# Shaping a minibinder against an Imm11 family protein

The target was an Imm11 family protein from Pseudomonadota.

Target sequence: MEENQGVTSIARNHKHQYNLGFRISRENVPSIWQWKSSRAVPDYYTPNAFPCVSSRFKEVVERFEPDVHQFFPVAVVDKAKEKIDERWLWVVCNRIDGVDREHTNLFFQNQNLWTSSYKEDGEWKRVRDPKVAFNKQQTEGFHFWRDKHLFGEGIYVSDEGAQALQSENLSALRLQHQETV

Starting minibinder: MKYTLKELKEIILEILKKNPQINAKKYKKQLKDVESSDLSEEEKITEASKLVVLLYIEIYDNKGQ

Folding the sequences together gives this model.
Amino acid sequence: MEENQGVTSIARNHKHQYNLGFRISRENVPSIWQWKSSRAVPDYYTPNAFPCVSSRFKEVVERFEPDVHQFFPVAVVDKAKEKIDERWLWVVCNRIDGVDREHTNLFFQNQNLWTSSYKEDGEWKRVRDPKVAFNKQQTEGFHFWRDKHLFGEGIYVSDEGAQALQSENLSALRLQHQETV
Amino acid sequence: MKYTLKELKEIILEILKKNPQINAKKYKKQLKDVESSDLSEEEKITEASKLVVLLYIEIYDNKGQ
């Protein structure tokens, strides 16, 4: 009996993300985040292009992959601009070619990007039922990554990383299993 | 935050201007193909966004990241 193994993604809110696993410069990240809700500040939240995570979340990531990713401190302030919490802007810095080429029915645009649509002979064509499958051997040994070639996809997590995150009962974190082969 | 198609075009052209090592003719043709297509406005925004991602991959992978 084998249940959903290999790769898990963190659920995303439909924003196009340009973080492809490249490191970024400090001057390109905000140091303050205003939380305008009466609800508690969540452990995982994406106010901009990058997730802002709690220290508990950061500690899980650092346990698996110390010194791999970037974490920039962010002060969380309320409506009155008083500091109420701290978070870490997390830049995932593993770029992994994890997509299985034999079991994925997408097009590979410019030899760099999996896409469900492309232009051929003056005509735009679409994959009717797009499917992405991840290859276990290609992703083995990595715990938190961005796919090197997927457009707008989330942050991918090993089974071990996902289990560790789930054991922390972190607020606002959603995990979705992905097909592996 | 969403970008309009006009904003994405400006971003693409700015990236190309700042990175003369990139084949600008190829990307300008692909952008023109998107603009002149029968795609919906949302689909055009998506296709232009893919061009931005492709540009970033080409720029930063060549820098040894």
């Amino acid at each position: 009996m084998e249940e959903n193994q290999g790769v898990t993604s963190i659920a995303r809110n439909h924003k196009h993300q340009y973080n492809l696993g490249f490191r970024i410069s400090r001057e390109n990240v905000p140091s303050i985040w205003q939380w305008k809700s009466s609800r508690a500040v969540p452990d995982y939240y994406t106010p901009n292009a990058f997730p802002c995570v709690s220290s508990r979340f950061k500690e899980v990531v650092e346990r698996f992959e110390p010194d791999v990713h970037q974490f920039f401190p962010v002060a969380v302030v309320d409506k009155a601009k008083e500091k109420i919490d701290e978070r870490w802007l997390w830049v995932v810095c593993n770029r992994i070619d994890g997509v299985d080429r034999e079991h994925t029915n997408l097009f590979f645009q410019n030899q760099n990007l999996w896409t469900s649509s492309y232009k051929e002979d003056g005509e735009w064509k679409r994959v009717r039922d797009p499917k992405v499958a991840f290859n276990k051997q290609q992703t083995e040994g990595f715990h938190f990554w961005r796919d090197k070639h997927l457009f707008g996809e989330g942050i991918y997590v090993s089974d071990e990383g996902a289990q560790a995150l789930q054991s922390e009962n972190l607020s606002a974190l959603r995990l979705q299993h992905q097909e592996t082969v | 935050m969403k970008y309009t198609l006009k904003e994405l075009k400006e971003i693409i052209l700015e990236i190309l201007k700042k990175n003369p090592q990139i084949n600008a003719k190829k990307y300008k043709k692909q952008l023109k193909d998107v603009e002149s297509s029968d795609l919906s406005e949302e689909e055009k925004i998506t296709e232009a966004s893919k061009l931005v991602v492709l540009l970033y991959i080409e720029i930063y992978d060549n820098k040894g990241q």

Every structure and binding change described here was predicted by a computational model, not measured.

## Helix 3 and its neighbouring helices

V34K+E43D+Y60M ranked far worse than the starting design, which remained the template. Originally, binder Val34 in helix 2 lay against target Trp124, while in helix 3 Glu43 formed a salt bridge with target Arg126 and Tyr60 met target Phe22. The variant could not be placed reliably on the target, so its contacts could not show which mutation was responsible.

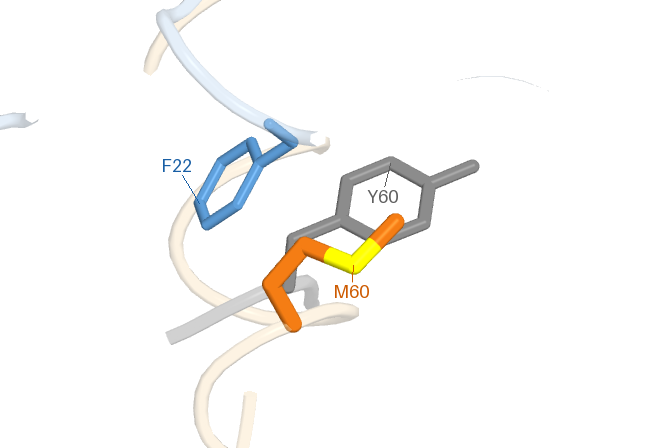
Y60M beside target Phe22, with the old side chain gray, the new one orange and target residues blue. Only one of the repeated predictions is pictured each time, with dashes for its possible hydrogen bonds; a bond that most other predictions lack is treated as absent in the text.

I11M increased predicted affinity and became the template. Binder Ile11, in helix 1, had made no consistent contact, whereas methionine grazed target Arg12 and His16. Binder Val53 also gained contact with that histidine. The longer, more flexible side chain may have helped the binder settle against this target helix.

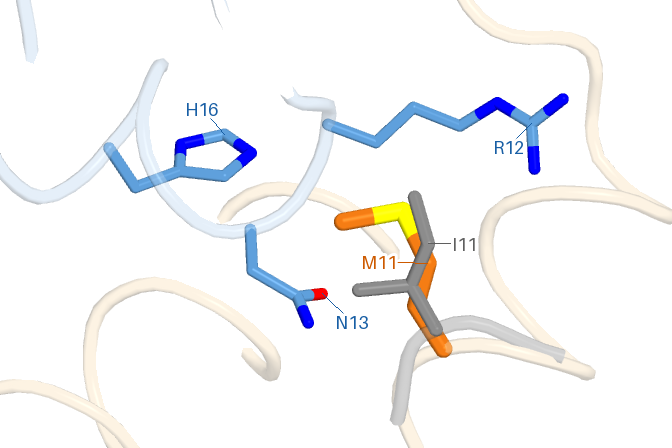
I11M with target Arg12, Asn13 and His16.

K50N+L51N+V52Q, all in helix 3, reduced predicted binding and was dropped. Binder Lys50 had stretched across target Leu113, Thr115 and Phe151 and hydrogen-bonded to Thr115 and Ser117; the shorter asparagine kept only the packing against Thr115. Binder Asn51 lost a faint contact with target Gln109, and Gln52 only brushed target His16, where valine had packed. Losing the lysine's reach was a plausible cause, though it was not isolated.

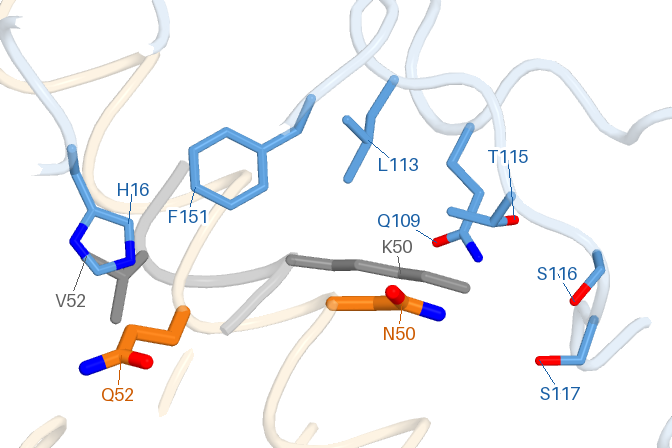
K50N and V52Q with target His16, Leu113, Thr115, Ser117 and Phe151.

For Q30T+E47L+K50V, the predicted effect was strongly negative, and the template stayed. All three binder residues had formed hydrogen bonds: Gln30 to target Asn110, Glu47 to target Ser117, and Lys50 to target Thr115 and Ser117. No dependable bound structure emerged, perhaps because shorter or nonpolar side chains could not sustain that network.

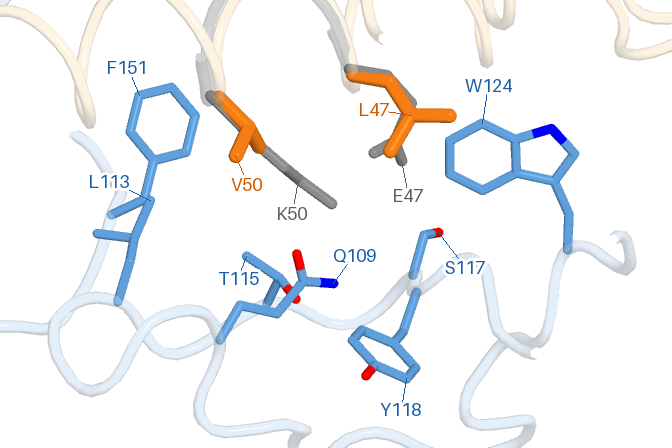
K50V and E47L with target Leu113, Thr115, Ser117 and Trp124.

M11Q left predicted binding essentially unchanged, so methionine was kept. Glutamine still skimmed target His16, and binder Met1 picked up a contact with target Arg12. Since both methionine and glutamine served here, a long, flexible shape may have mattered more than hydrophobicity.

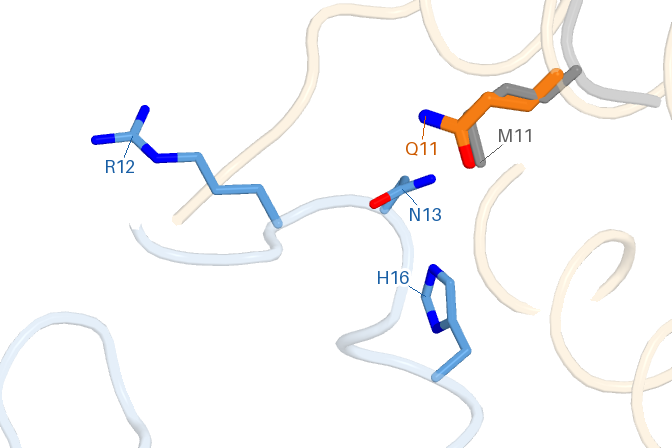
M11Q with target Arg12, Asn13 and His16.

## Around target His16 and Lys119

The S49D variant was expected to be a stronger binder and became the template. In helix 3, binder Ser49 had rested against target Phe151; aspartate instead packed against target His16 and hydrogen-bonded to it. Binder Tyr56 also reached target Gln17, although binder Lys50 lost target Phe151. A carboxylate readily accepts a hydrogen bond from histidine, which probably explained the gain.

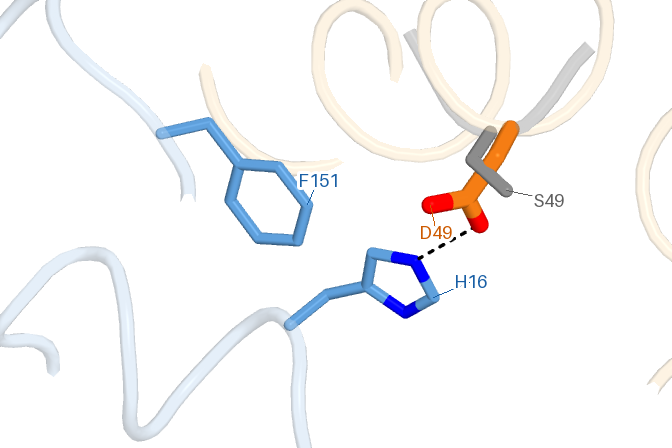
S49D with target His16 and Phe151.

L39Y+D49H+L54V ranked worse and was set aside. In a binder loop, Tyr39 kept leucine's contact with target Trp124 and added a hydrogen bond to target Lys119. Binder His49 still bonded to target His16, while the smaller Val54 lost target Gln109 but gained a backbone hydrogen bond to target Asn112. Farther along, binder Asp61 and Gln65 lost target Phe22. The new bonds apparently did not make up for the lost packing.

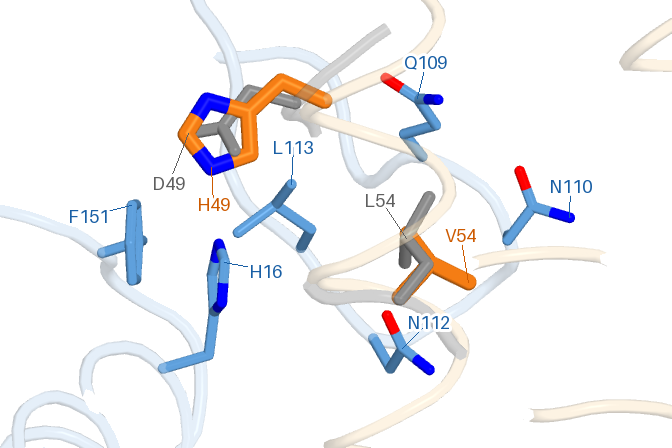
L54V and D49H with target His16, Gln109, Asn110, Asn112 and Leu113.

With D33F, predicted affinity decreased, and the template was retained. Binder Asp33, in helix 2, had formed a salt bridge with target Lys119. Phenylalanine still touched the lysine but could not pair with its charge, and binder Val34 and Ser37 came away from target Trp124. The salt bridge may therefore have helped position the neighbouring packing.

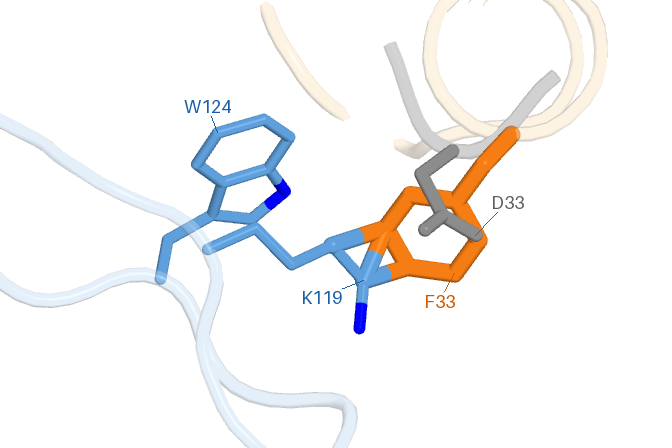
D33F with target Lys119 and Trp124.

## The C-terminal end of helix 3

I57F sharply reduced predicted binding and was discarded. Binder Ile57 had sat against target Leu20 and Asn112, and phenylalanine kept both while adding target Leu113. Other contacts appeared too, but binder Gln30 lost its hydrogen bond to target Asn110, and packing was lost between binder Asp33 and target Lys119 and between binder Leu54 and target Asn112. The bulky ring may have nudged the binder out of register.

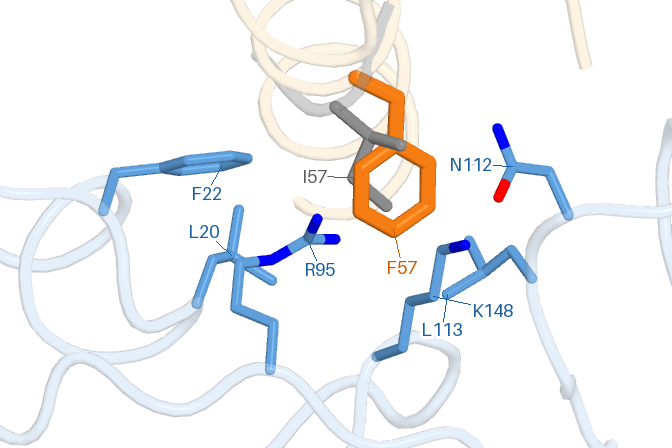
I57F with target Leu20, Phe22, Asn112 and Leu113.

L51V+Y56F+D61E was expected to be a much weaker binder and was not adopted. Binder Val51 lost a light touch on target Gln109, Phe56 kept target His16 but lost Gln17, and Glu61 preserved aspartate's contacts. Binder Gln30 again lost its bond to target Asn110. These conservative mutations may have shifted the fit together, though the contacts did not clearly explain so large a drop.

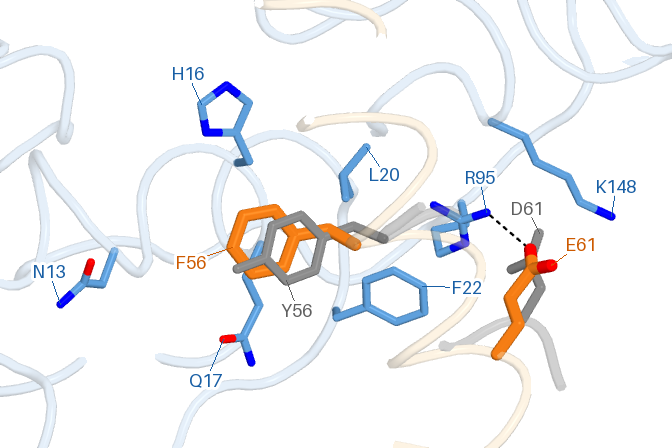
Y56F and D61E with target His16, Gln17, Phe22 and Arg95.

D61I ranked far worse, leaving the template in place. Binder Asp61 had touched target Phe22 and formed a salt bridge with target Arg95. Isoleucine cannot make that charge pair, and the modelled complex became too uncertain to read. The salt bridge was probably an anchor for this end of the helix.

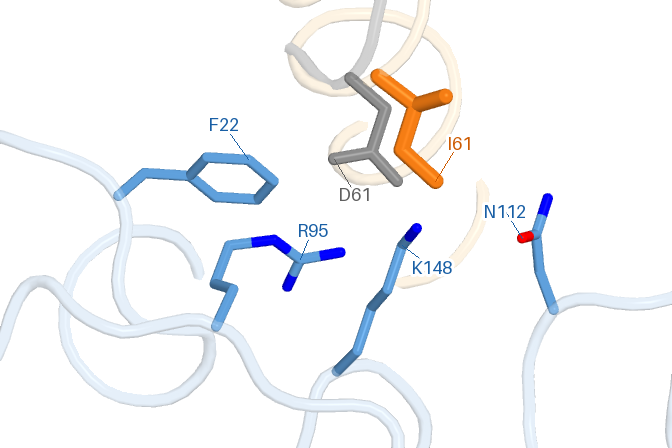
D61I laid onto the earlier design's pose, with target Phe22, Arg95, Asn112 and Lys148.

## The N-terminus and the middle of helix 3

M1S+Y3F+V53A improved predicted binding, and all three mutations entered the template. Binder Tyr3 had only skimmed target Arg12 and Asn13, whereas Phe3 nestled against target Arg12, Lys15 and His16. The backbone of binder Lys2 gained a hydrogen bond to target Arg12, while Ser1 touched target Lys15 more lightly than methionine had. Binder Ala53 kept target Leu20 and Phe151 but gave up His16 and Leu113. A better-seated ring and reduced crowding could each have contributed.

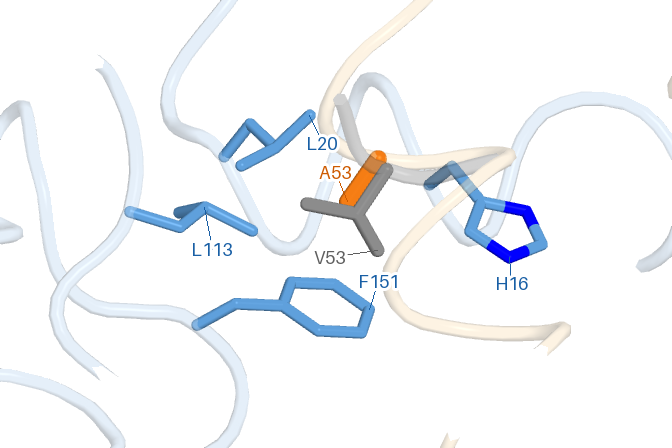
V53A with target His16, Leu20, Leu113 and Phe151.

L54R had a strongly negative predicted effect and was dropped. Binder Leu54 had fitted against target Gln109, Asn110, Asn112 and Leu113. Arginine hydrogen-bonded to Asn112 but left the first two, and the bonds from binder Gln30 to target Asn110 and binder Lys50 to target Thr115 disappeared. Despite its polar residues, this patch seemed to favor leucine's shape over a long, charged chain.

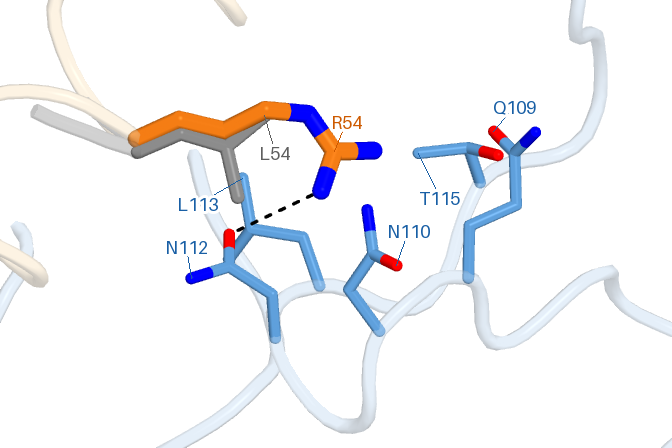
L54R with target Gln109, Asn110, Asn112, Leu113 and Thr115.

## From the rim to the centre

K17D ranked about level with the template and was not kept. Neither lysine nor aspartate at this position in binder helix 1 made lasting contact with the target, which likely explained why reversing the charge mattered so little.

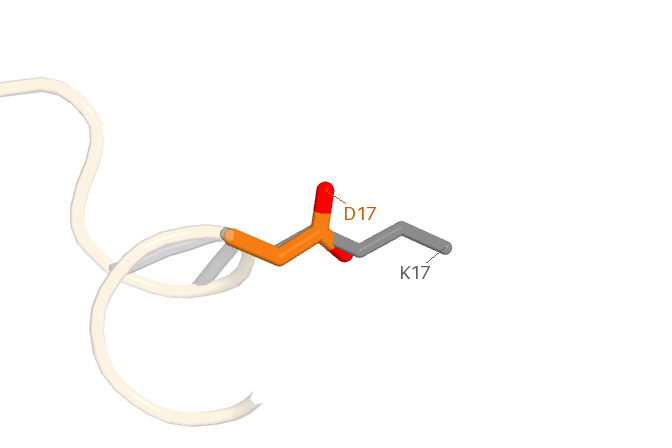
K17D, with no target residue near enough to be drawn.

E43Y made no appreciable difference to predicted affinity, so glutamate stayed. The binder's salt bridge to target Arg126 gave way to tyrosine packing against the same residue. Aromatic rings pair well with arginine, so one interaction may have replaced the other, or neither contributed much.

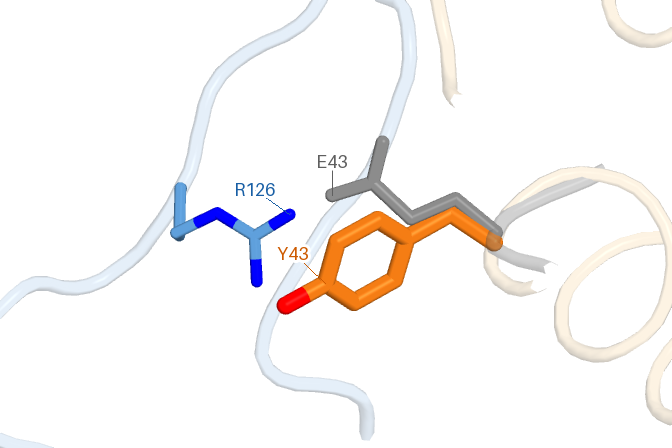
E43Y with target Arg126.

The predicted effect of K2D was neutral, and the template was unchanged. Binder position 2 traded its backbone hydrogen bond to target Arg12 for packing and a salt bridge with target Lys15. Binder Tyr56 also bonded to the backbone of target Asn13. Exposed polar pairs compete with water, which may have limited their value.

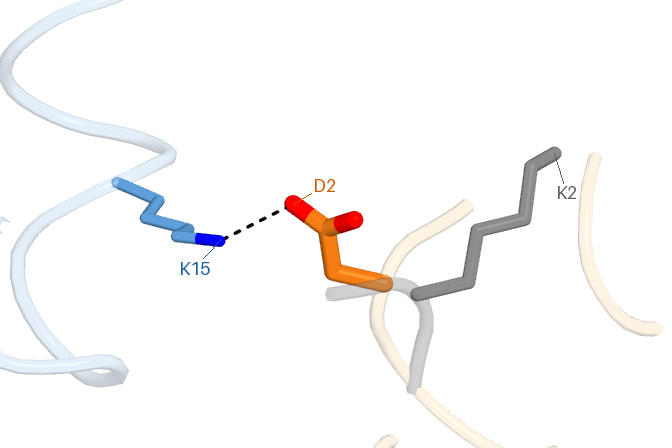
K2D with target Lys15.

F3R+S37F+V52S greatly decreased predicted affinity and was rejected. Binder Arg3 merely grazed target Asn13, losing phenylalanine's packing, and binder Lys2 and Glu7 lost their bonds to target Arg12. Binder Phe37 spread beyond serine's contact with target Trp124 to Lys119, Gly122 and Glu123, while binder Ser52 exchanged packing for a hydrogen bond to target His16. Repulsion from target Arg12 and Lys15 may have hurt, but the other mutations could not be excluded.

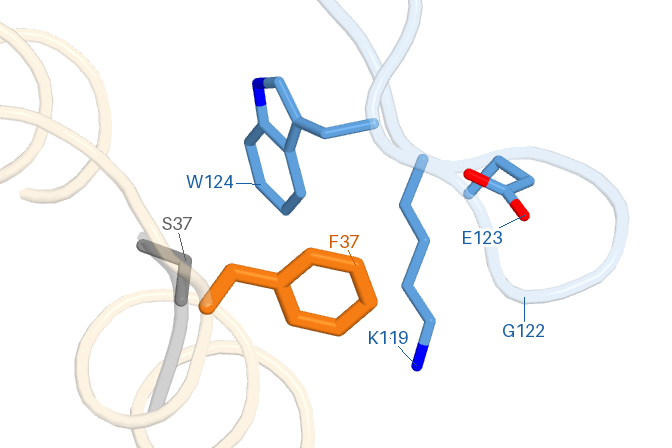
S37F with target Lys119, Gly122, Glu123 and Trp124.

A53M was expected to give a weaker binder, so alanine remained. Methionine kept target Leu20 and Phe151 and added His16, while binder Thr46 and Lys50 gained contact with target Phe151. These extra contacts did not explain the decline; a long side chain may simply have crowded the site.

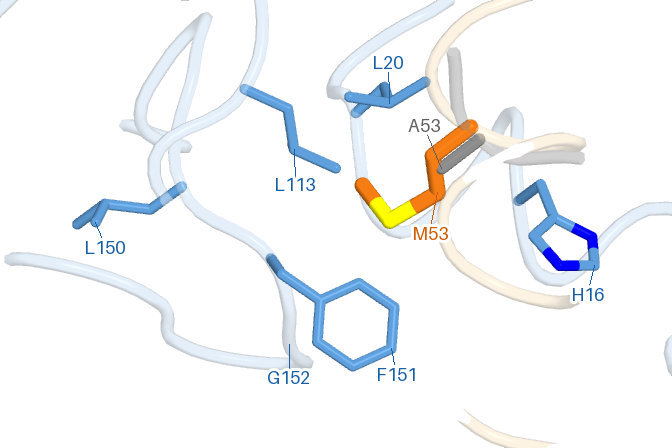
A53M with target His16, Leu20, Leu113 and Phe151.

## The whole interface

The best design carried M1S+Y3F+I11M+S49D+V53A. It ranked far better than the start, and its interface was predicted with confidence.

Final sequence: SKFTLKELKEMILEILKKNPQINAKKYKKQLKDVESSDLSEEEKITEADKLVALLYIEIYDNKGQ

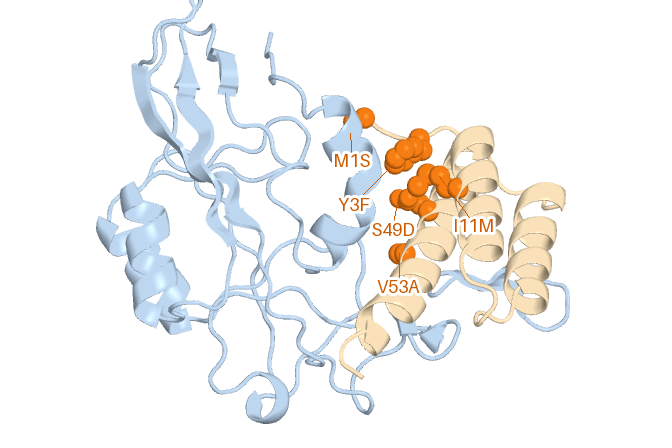
The final complex, with the target pale blue, the binder pale orange and side chains that differ from the start as orange spheres.

The predictions favored a binder whose helix 3 combined well-placed charges with modestly sized nonpolar side chains. Single mutations supported aspartate at binder positions 49 and 61, facing target His16 and Arg95, and at position 33 in helix 2, facing target Lys119. They also supported binder Ala53, Leu54 and Ile57 against the surface around target Leu20 and Leu113, and a flexible methionine or glutamine at position 11.

Combined mutations suggested, less firmly, keeping binder Phe3 against the target's Arg12 to His16 stretch and preserving the hydrogen bonds of binder Gln30, Glu47 and Lys50. Binder positions 2, 17 and 43 tolerated the replacements tried. The predictions disfavored swapping the acids at 33 and 61 for nonpolar residues, and adding bulk at 53, 54 or 57, even when the larger side chain made new contacts.